Q: What surface of the target does this nanobody cover?

A: The target is a nucleotidyltransferase domain-containing protein from an Alphaproteobacteria bacterium. The binder covers the end of a helix, the following loop and strand, and part of a neighboring helix, a patch mixing hydrophobic and charged side chains. All structures and outcomes here are computational predictions, computed by a model rather than measured in an experiment.

Q: Here is the target sequence: MMVEPNRYEDQPFGLPPLTIDNIRRFLMGWPEIERIEIFGSRAMGNYRYNSDIDICVWGEAIDPDLFSRIRSGLQDLPIPYKIDVVQYETISHPPFKAHIDEHGVDFFKALKMGRGE

And here is the starting nanobody: QVKLEESGGGLVQAGGSLRLSCAASERSVSDNIMAWFRQAPGAEREFVAVIGWNGEHAYYADSVKGRFTISRDNAKVTVYLQMNNLKREDTAVYFCAVKKRVGYVGRPEEYDYWGQGTQVTVSS

Here is the predicted structure of the unmutated complex.
Amino acid sequence: MMVEPNRYEDQPFGLPPLTIDNIRRFLMGWPEIERIEIFGSRAMGNYRYNSDIDICVWGEAIDPDLFSRIRSGLQDLPIPYKIDVVQYETISHPPFKAHIDEHGVDFFKALKMGRGE
Amino acid sequence: QVKLEESGGGLVQAGGSLRLSCAASERSVSDNIMAWFRQAPGAEREFVAVIGWNGEHAYYADSVKGRFTISRDNAKVTVYLQMNNLKREDTAVYFCAVKKRVGYVGRPEEYDYWGQGTQVTVSS
């Protein structure tokens, strides 16, 4: 079975520019966010065209209510992708935390490499 | 080049109020994080307040919480700082700043554009 080719392989995380812009504009609404990384297949480069977007959020000022609002807002974006969101400070599973430490890619740093502002 | 232009500073008695404005020259900054910092003579530039691009989320230094309010008008590409119950320790040059990415809001090196500043002097 042939996997559909990714039309956006030259873009950050293999995602359409409009998807990237929707995520970026949303994140810029939350000054409590200290850091954002993409992890999982889109960070490692082994994604399929329809792979989920796995996002890790850092912020000591982000309590559970605020995190829930950030996660829901990201999941409600008008994009054709499922977004999975975790908060780094609340991860209790050491191998999962280590996975993010090893493979996570800073979202904004990658945008500079791929978009040039 | 993005230009940020602060206004609204001046001399005010303790307990008084001032409203600072900062207008950006480019609409491109309207979807960025905007902040106010201040610098007293001989001191380092210190964080005052920050607001997210859509105006719904703001964060304040402890020293100004409850007295200062940051707001923004994206149609005018302008950020405001309403300063109430001013104290002598609020005397400083106030700077607006823009960051193009998330990060630590209290670190001046995280900000990409800066205004030239407006003086606020609080007298007894």

With each chain numbered sequentially, rather than by an antibody scheme, where do the binder's loops sit?

A: CDR1 lies by the target's Arg24 and Met28, CDR2 runs from that helix to the Pro31 loop, and CDR3 reaches the strand around Glu34 as well as Phe108. Each step is compared with the reference, the best design up to that point.

Q: The opening step puts phenylalanine in place of Gly52 in CDR2, which grazes the target's Met28, Gly29 and Pro31. What happens?

A: The calculation strongly disfavors it and finds no reliable placement for the binder. There is probably too little room for a ring where CDR2 meets the end of the helix.

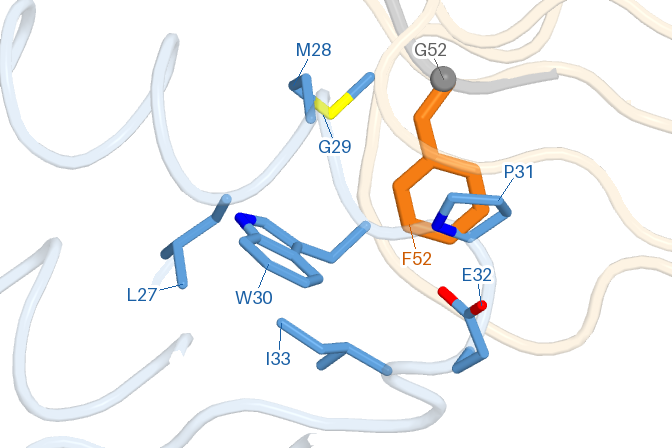
Phenylalanine in place of Gly52, laid onto the earlier pose near the target's Met28, Gly29 and Pro31, with the old residue gray, the new orange and the target blue. These views use one predicted model apiece and draw its polar contacts as dashes; some don't hold up in repeat predictions, and the text doesn't count them.

Q: What about phenylalanine in place of Gly103, a CDR3 residue in light contact with the target's Ile33 and Glu34?

A: This is heavily disfavored, and the predicted pose is uncertain. A bulky side chain may keep CDR3 from lying against the strand.

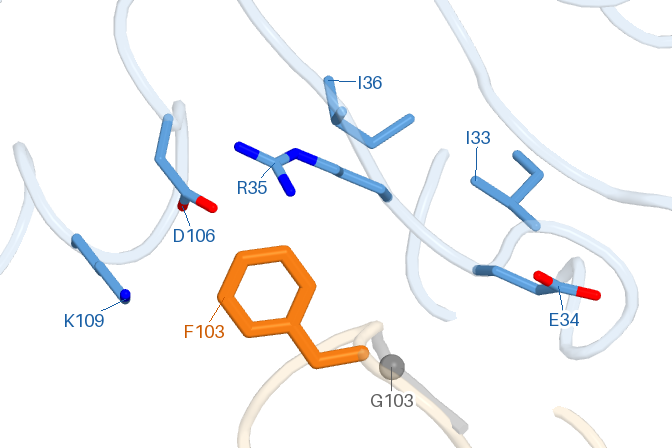
Phenylalanine in place of Gly103, with the target's Ile33, Glu34 and Arg35.

Q: His57 in CDR2 rests against the target's Trp30 and Pro31. How does arginine in place of His57 fare?

A: It is strongly favored and becomes the reference. Arginine keeps those contacts and forms a salt bridge with the target's Glu32, while the binder's Gly103 gains a backbone hydrogen bond with the target's Ile33. The long, positive side chain plausibly suits a loop offering both a nonpolar surface and an acid, despite the target's Arg69 nearby.

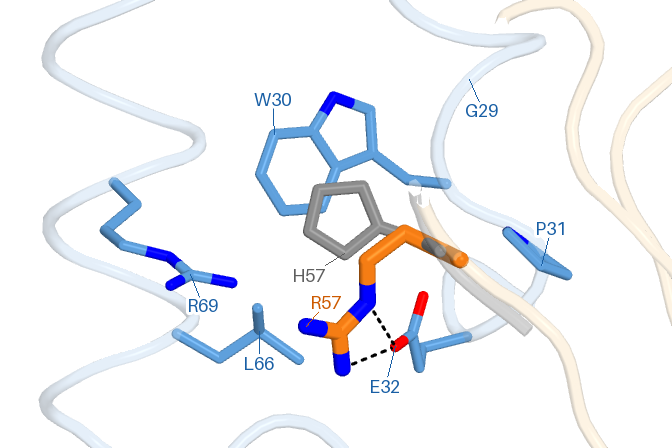
Arginine in place of His57, with the target's Trp30, Pro31, Glu32 and Arg69.

Q: And lysine in place of Tyr104, which leans on the target's Glu34 from CDR3?

A: The calculation favors it, so it is carried forward. Lysine also lies against Glu34. Elsewhere, the binder's Asp31 loses its salt bridge with the target's Arg24, and the binder's Arg101 moves away from the target's like-charged Lys112. A positive charge near Glu34 may help, though no salt bridge appears there.

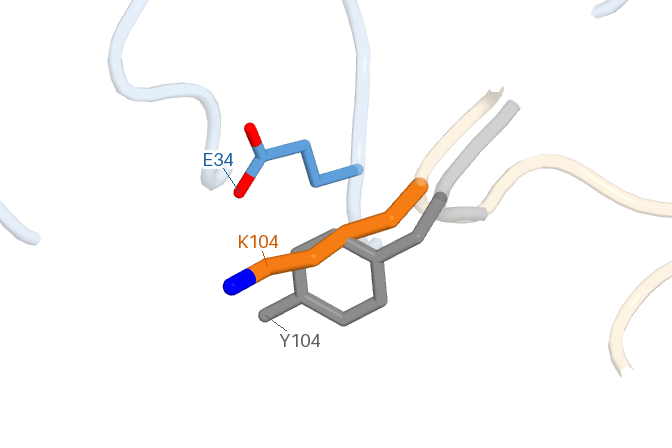
Lysine in place of Tyr104, with the target's Glu34.

Q: In CDR1, Asn32 hydrogen-bonds to the target's Arg24, and Ile33 touches its Met28. What comes of aspartate in place of Asn32 with methionine in place of Ile33?

A: The pair is favored, and both join the reference. Asp32 makes a salt bridge with Arg24, and the flexible Met33 reaches the target's Pro31 as well as Met28. The binder's Trp53 loses contact with the target's Gly29, and the binder's Lys100 comes near the like-charged Arg24. Charge pairing or wider packing could explain the gain, but neither mutation is tested alone.

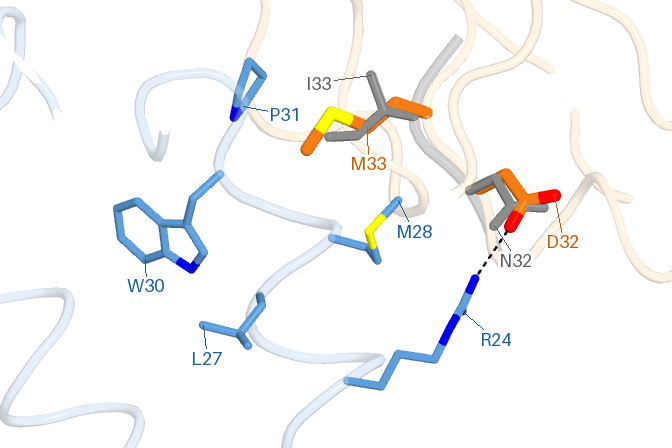
Aspartate in place of Asn32 and methionine in place of Ile33, with the target's Arg24, Met28 and Pro31.

Q: Val102 in CDR3 nestles among the target's Leu27, Ile33, Arg35 and Phe108. What does histidine in place of Val102 do?

A: It is sharply disfavored. Histidine hydrogen-bonds to the backbone of the target's Leu27 and Trp30, and the binder's Lys104 gains a salt bridge with Glu34. However, the binder's Asp31, Asp32 and Lys100 lose their bonds to the target's Arg24. A larger, polar ring in this mostly hydrophobic pocket may shift the whole binder.

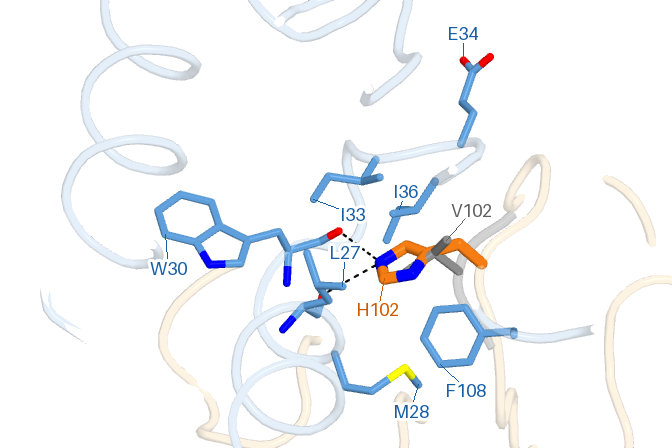
Histidine in place of Val102, with the target's Leu27, Trp30, Ile33 and Phe108.

Q: How about serine in place of Gly52, which skims the target's Met28, Gly29 and Pro31?

A: The calculation is indifferent, so glycine stays. Serine settles against Gly29 and Pro31. Taken with the phenylalanine result, this suggests room for only a small side chain.

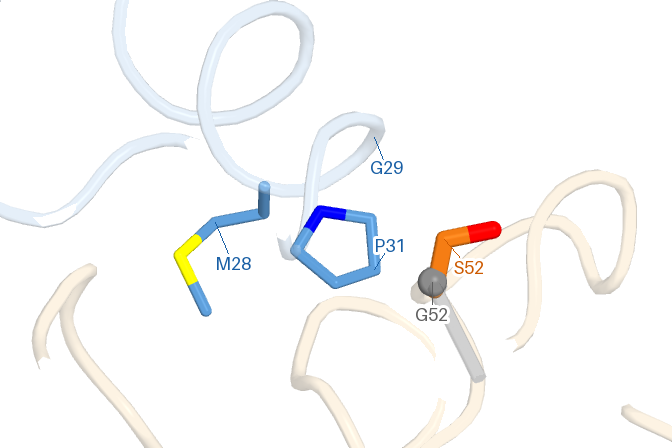
Serine in place of Gly52, with the target's Met28, Gly29 and Pro31.

Q: Val105 in CDR3 touches the target's Pro31. What follows from glycine in place of Val105?

A: The result is about level, and valine is kept. Glycine makes no lasting contact with the target, perhaps at little cost because other binder residues also cover Pro31.

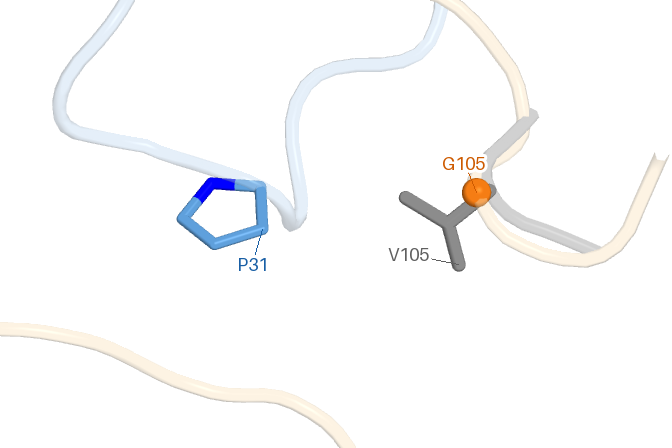
Glycine in place of Val105, with the target's Pro31.

Q: Tyr59 in CDR2 brushes the target's Pro31, while Arg101 in CDR3 lies against its Phe108, near Lys112 in this reference. What about histidine in place of Tyr59 with asparagine in place of Arg101?

A: They are neither favored nor disfavored, and the reference stands. His59 hydrogen-bonds to the target's Glu32, and Asn101 keeps the Phe108 contact without the like-charge pairing. Both look helpful, so the contacts leave the flat result unexplained.

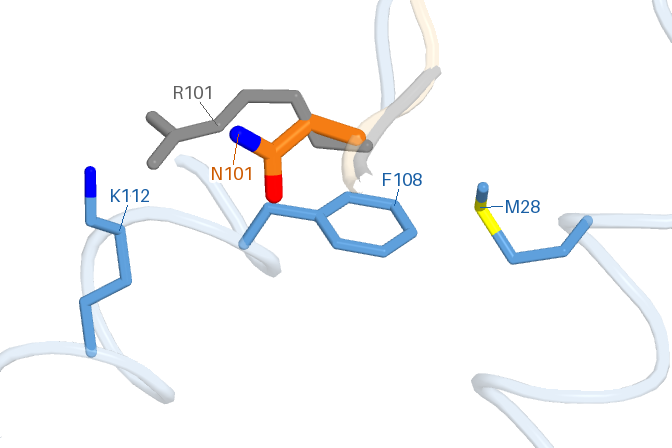
Asparagine in place of Arg101, with the target's Met28, Phe108 and Lys112.

Q: Consider glycine in place of Asn54 with isoleucine in place of Val102. Asn54, in CDR2, just reaches the target's Gly29, and Val102 occupies the pocket by Leu27, Ile33 and Phe108.

A: The calculation disfavors this pair, so it is dropped. Gly54 has no consistent contact, while Ile102 additionally touches the target's Met28, Glu34 and Ile36. The binder's Asp31 and Trp53 lose hydrogen bonds to the target's Arg24 and Arg25, respectively. Crowding in the pocket would fit the histidine result, but a more flexible CDR2 could also be responsible.

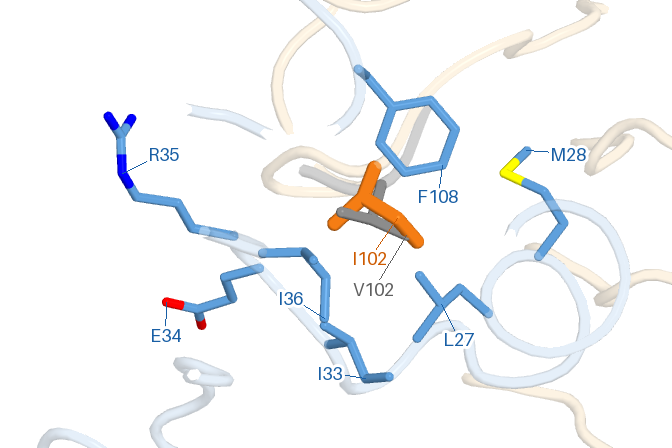
Isoleucine in place of Val102, with the target's Leu27, Met28, Ile33, Ile36 and Phe108.

Q: Trp53 in CDR2 lies across the target's Arg25 and Met28 and hydrogen-bonds to the backbone of each. How does glycine in place of Trp53 come out?

A: It makes little difference, and tryptophan remains. The ring's contacts vanish, but the backbone hydrogen bond with Met28 survives, and the binder's Asp31 now touches Arg25. The main chain may matter more here than the side chain.

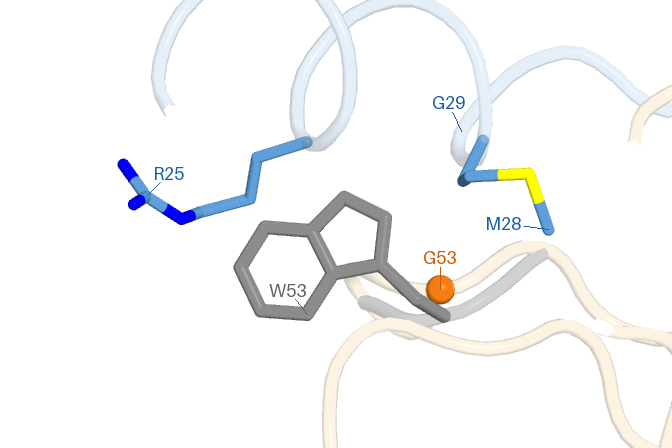
Glycine in place of Trp53, with the target's Arg25, Met28 and Gly29.

Q: What of arginine in place of Asp31 with threonine in place of Ala58? Asp31, in CDR1, has a backbone hydrogen bond to the target's Arg24, and Ala58, in CDR2, has no regular contact.

A: The calculation shows no real preference, so neither is adopted. Arg31 keeps the hydrogen bond despite nearing the target's positive Arg25, and Thr58 stays clear of the target. A bond made through the backbone can presumably survive a charge reversal.

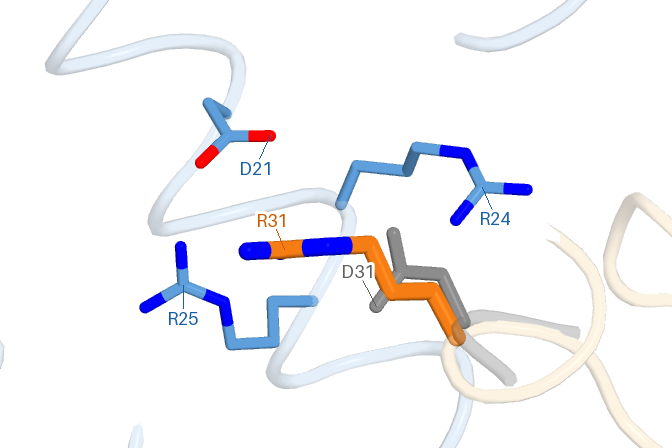
Arginine in place of Asp31, with the target's Asp21, Arg24 and Arg25.

Q: Gly103 now shares a backbone hydrogen bond with the target's Ile33. What happens with alanine in place of Gly103?

A: The outcome is essentially unchanged, and glycine stays. Alanine loses that bond and only grazes the target's Ile33 and Glu34, while the binder's Val102 gains contact with Glu34. Apparently a methyl group fits where a phenyl ring does not.

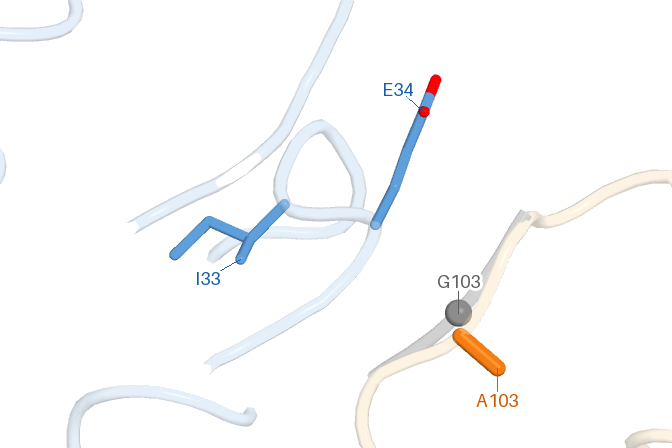
Alanine in place of Gly103, with the target's Ile33 and Glu34.

Q: Asp32 has its salt bridge with the target's Arg24, and Lys100 in CDR3 has a backbone hydrogen bond to the same arginine. How about phenylalanine in place of Asp32 with glutamate in place of Lys100?

A: This comes out roughly even and is not kept. Phe32 lightly touches the target's Arg24 and Met28, and Glu100 its Met28 and Phe108. The bonds to Arg24 disappear, including that from the binder's Asp31. Removing lysine's repulsion with Arg24 might offset the loss.

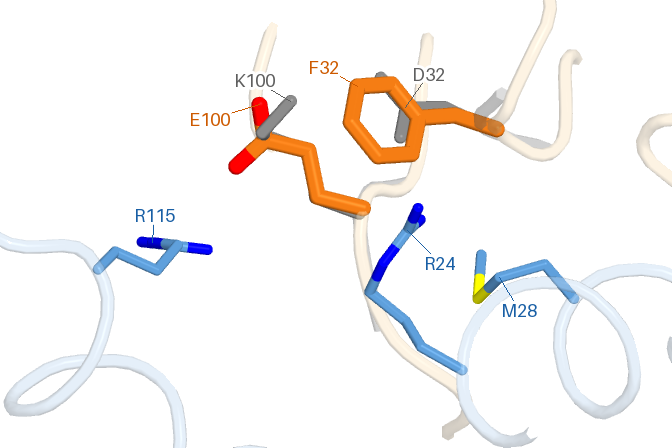
Phenylalanine in place of Asp32 and glutamate in place of Lys100, with the target's Arg24 and Met28.

Q: And threonine in place of Asp32, changing that salt-bridge partner of the target's Arg24 on its own?

A: The calculation leans neither way, leaving the reference as it is. Threonine only brushes the target's Met28. The backbone bonds from the binder's Asp31 and Lys100 to Arg24 go, but Asp31 takes over the salt bridge, which may compensate.

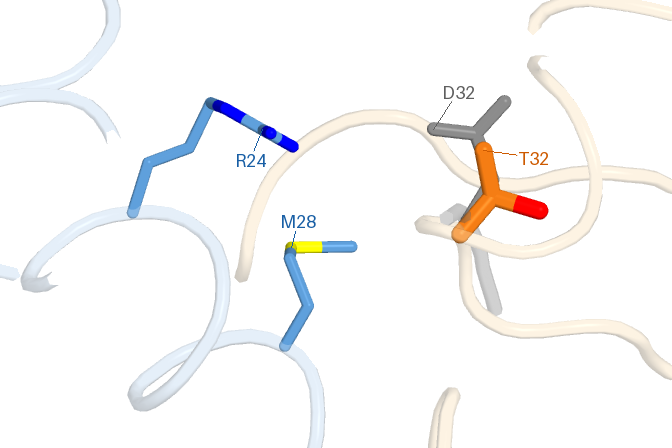
Threonine in place of Asp32, with the target's Arg24 and Met28.

Q: Which design is best overall?

A: The one with aspartate in place of Asn32, methionine in place of Ile33, arginine in place of His57 and lysine in place of Tyr104. The calculation strongly favors it over the start and predicts its interface with confidence.

Its sequence is: QVKLEESGGGLVQAGGSLRLSCAASERSVSDDMMAWFRQAPGAEREFVAVIGWNGERAYYADSVKGRFTISRDNAKVTVYLQMNNLKREDTAVYFCAVKKRVGKVGRPEEYDYWGQGTQVTVSS

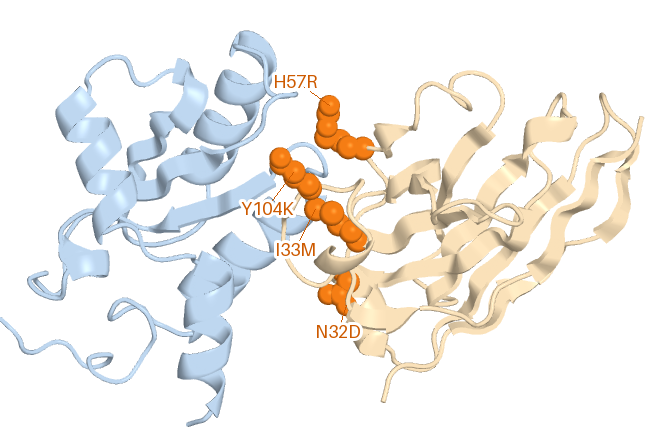
The whole final complex, with the target pale blue, the binder pale orange and the side chains that differ from the start as orange spheres.

Q: What does this target want from a binder?

A: The predictions favor a long, positive side chain at binder position 57, lying along the target's Trp30 and pairing with Glu32, and lysine over tyrosine at 104, beside Glu34. They favor the compact, hydrophobic valine at 102, in the pocket by the target's Leu27, Ile33 and Phe108. In CDR1 they favor Asp32 with Met33, facing the target's Arg24 and Met28, though the aspartate is replaceable.

Binder positions 53 and 105 tolerate losing their side chains, while 52 and 103 need to stay small. The things to avoid are bulky rings at 52 and 103 and a larger, polar residue such as histidine at 102, even when it adds contacts.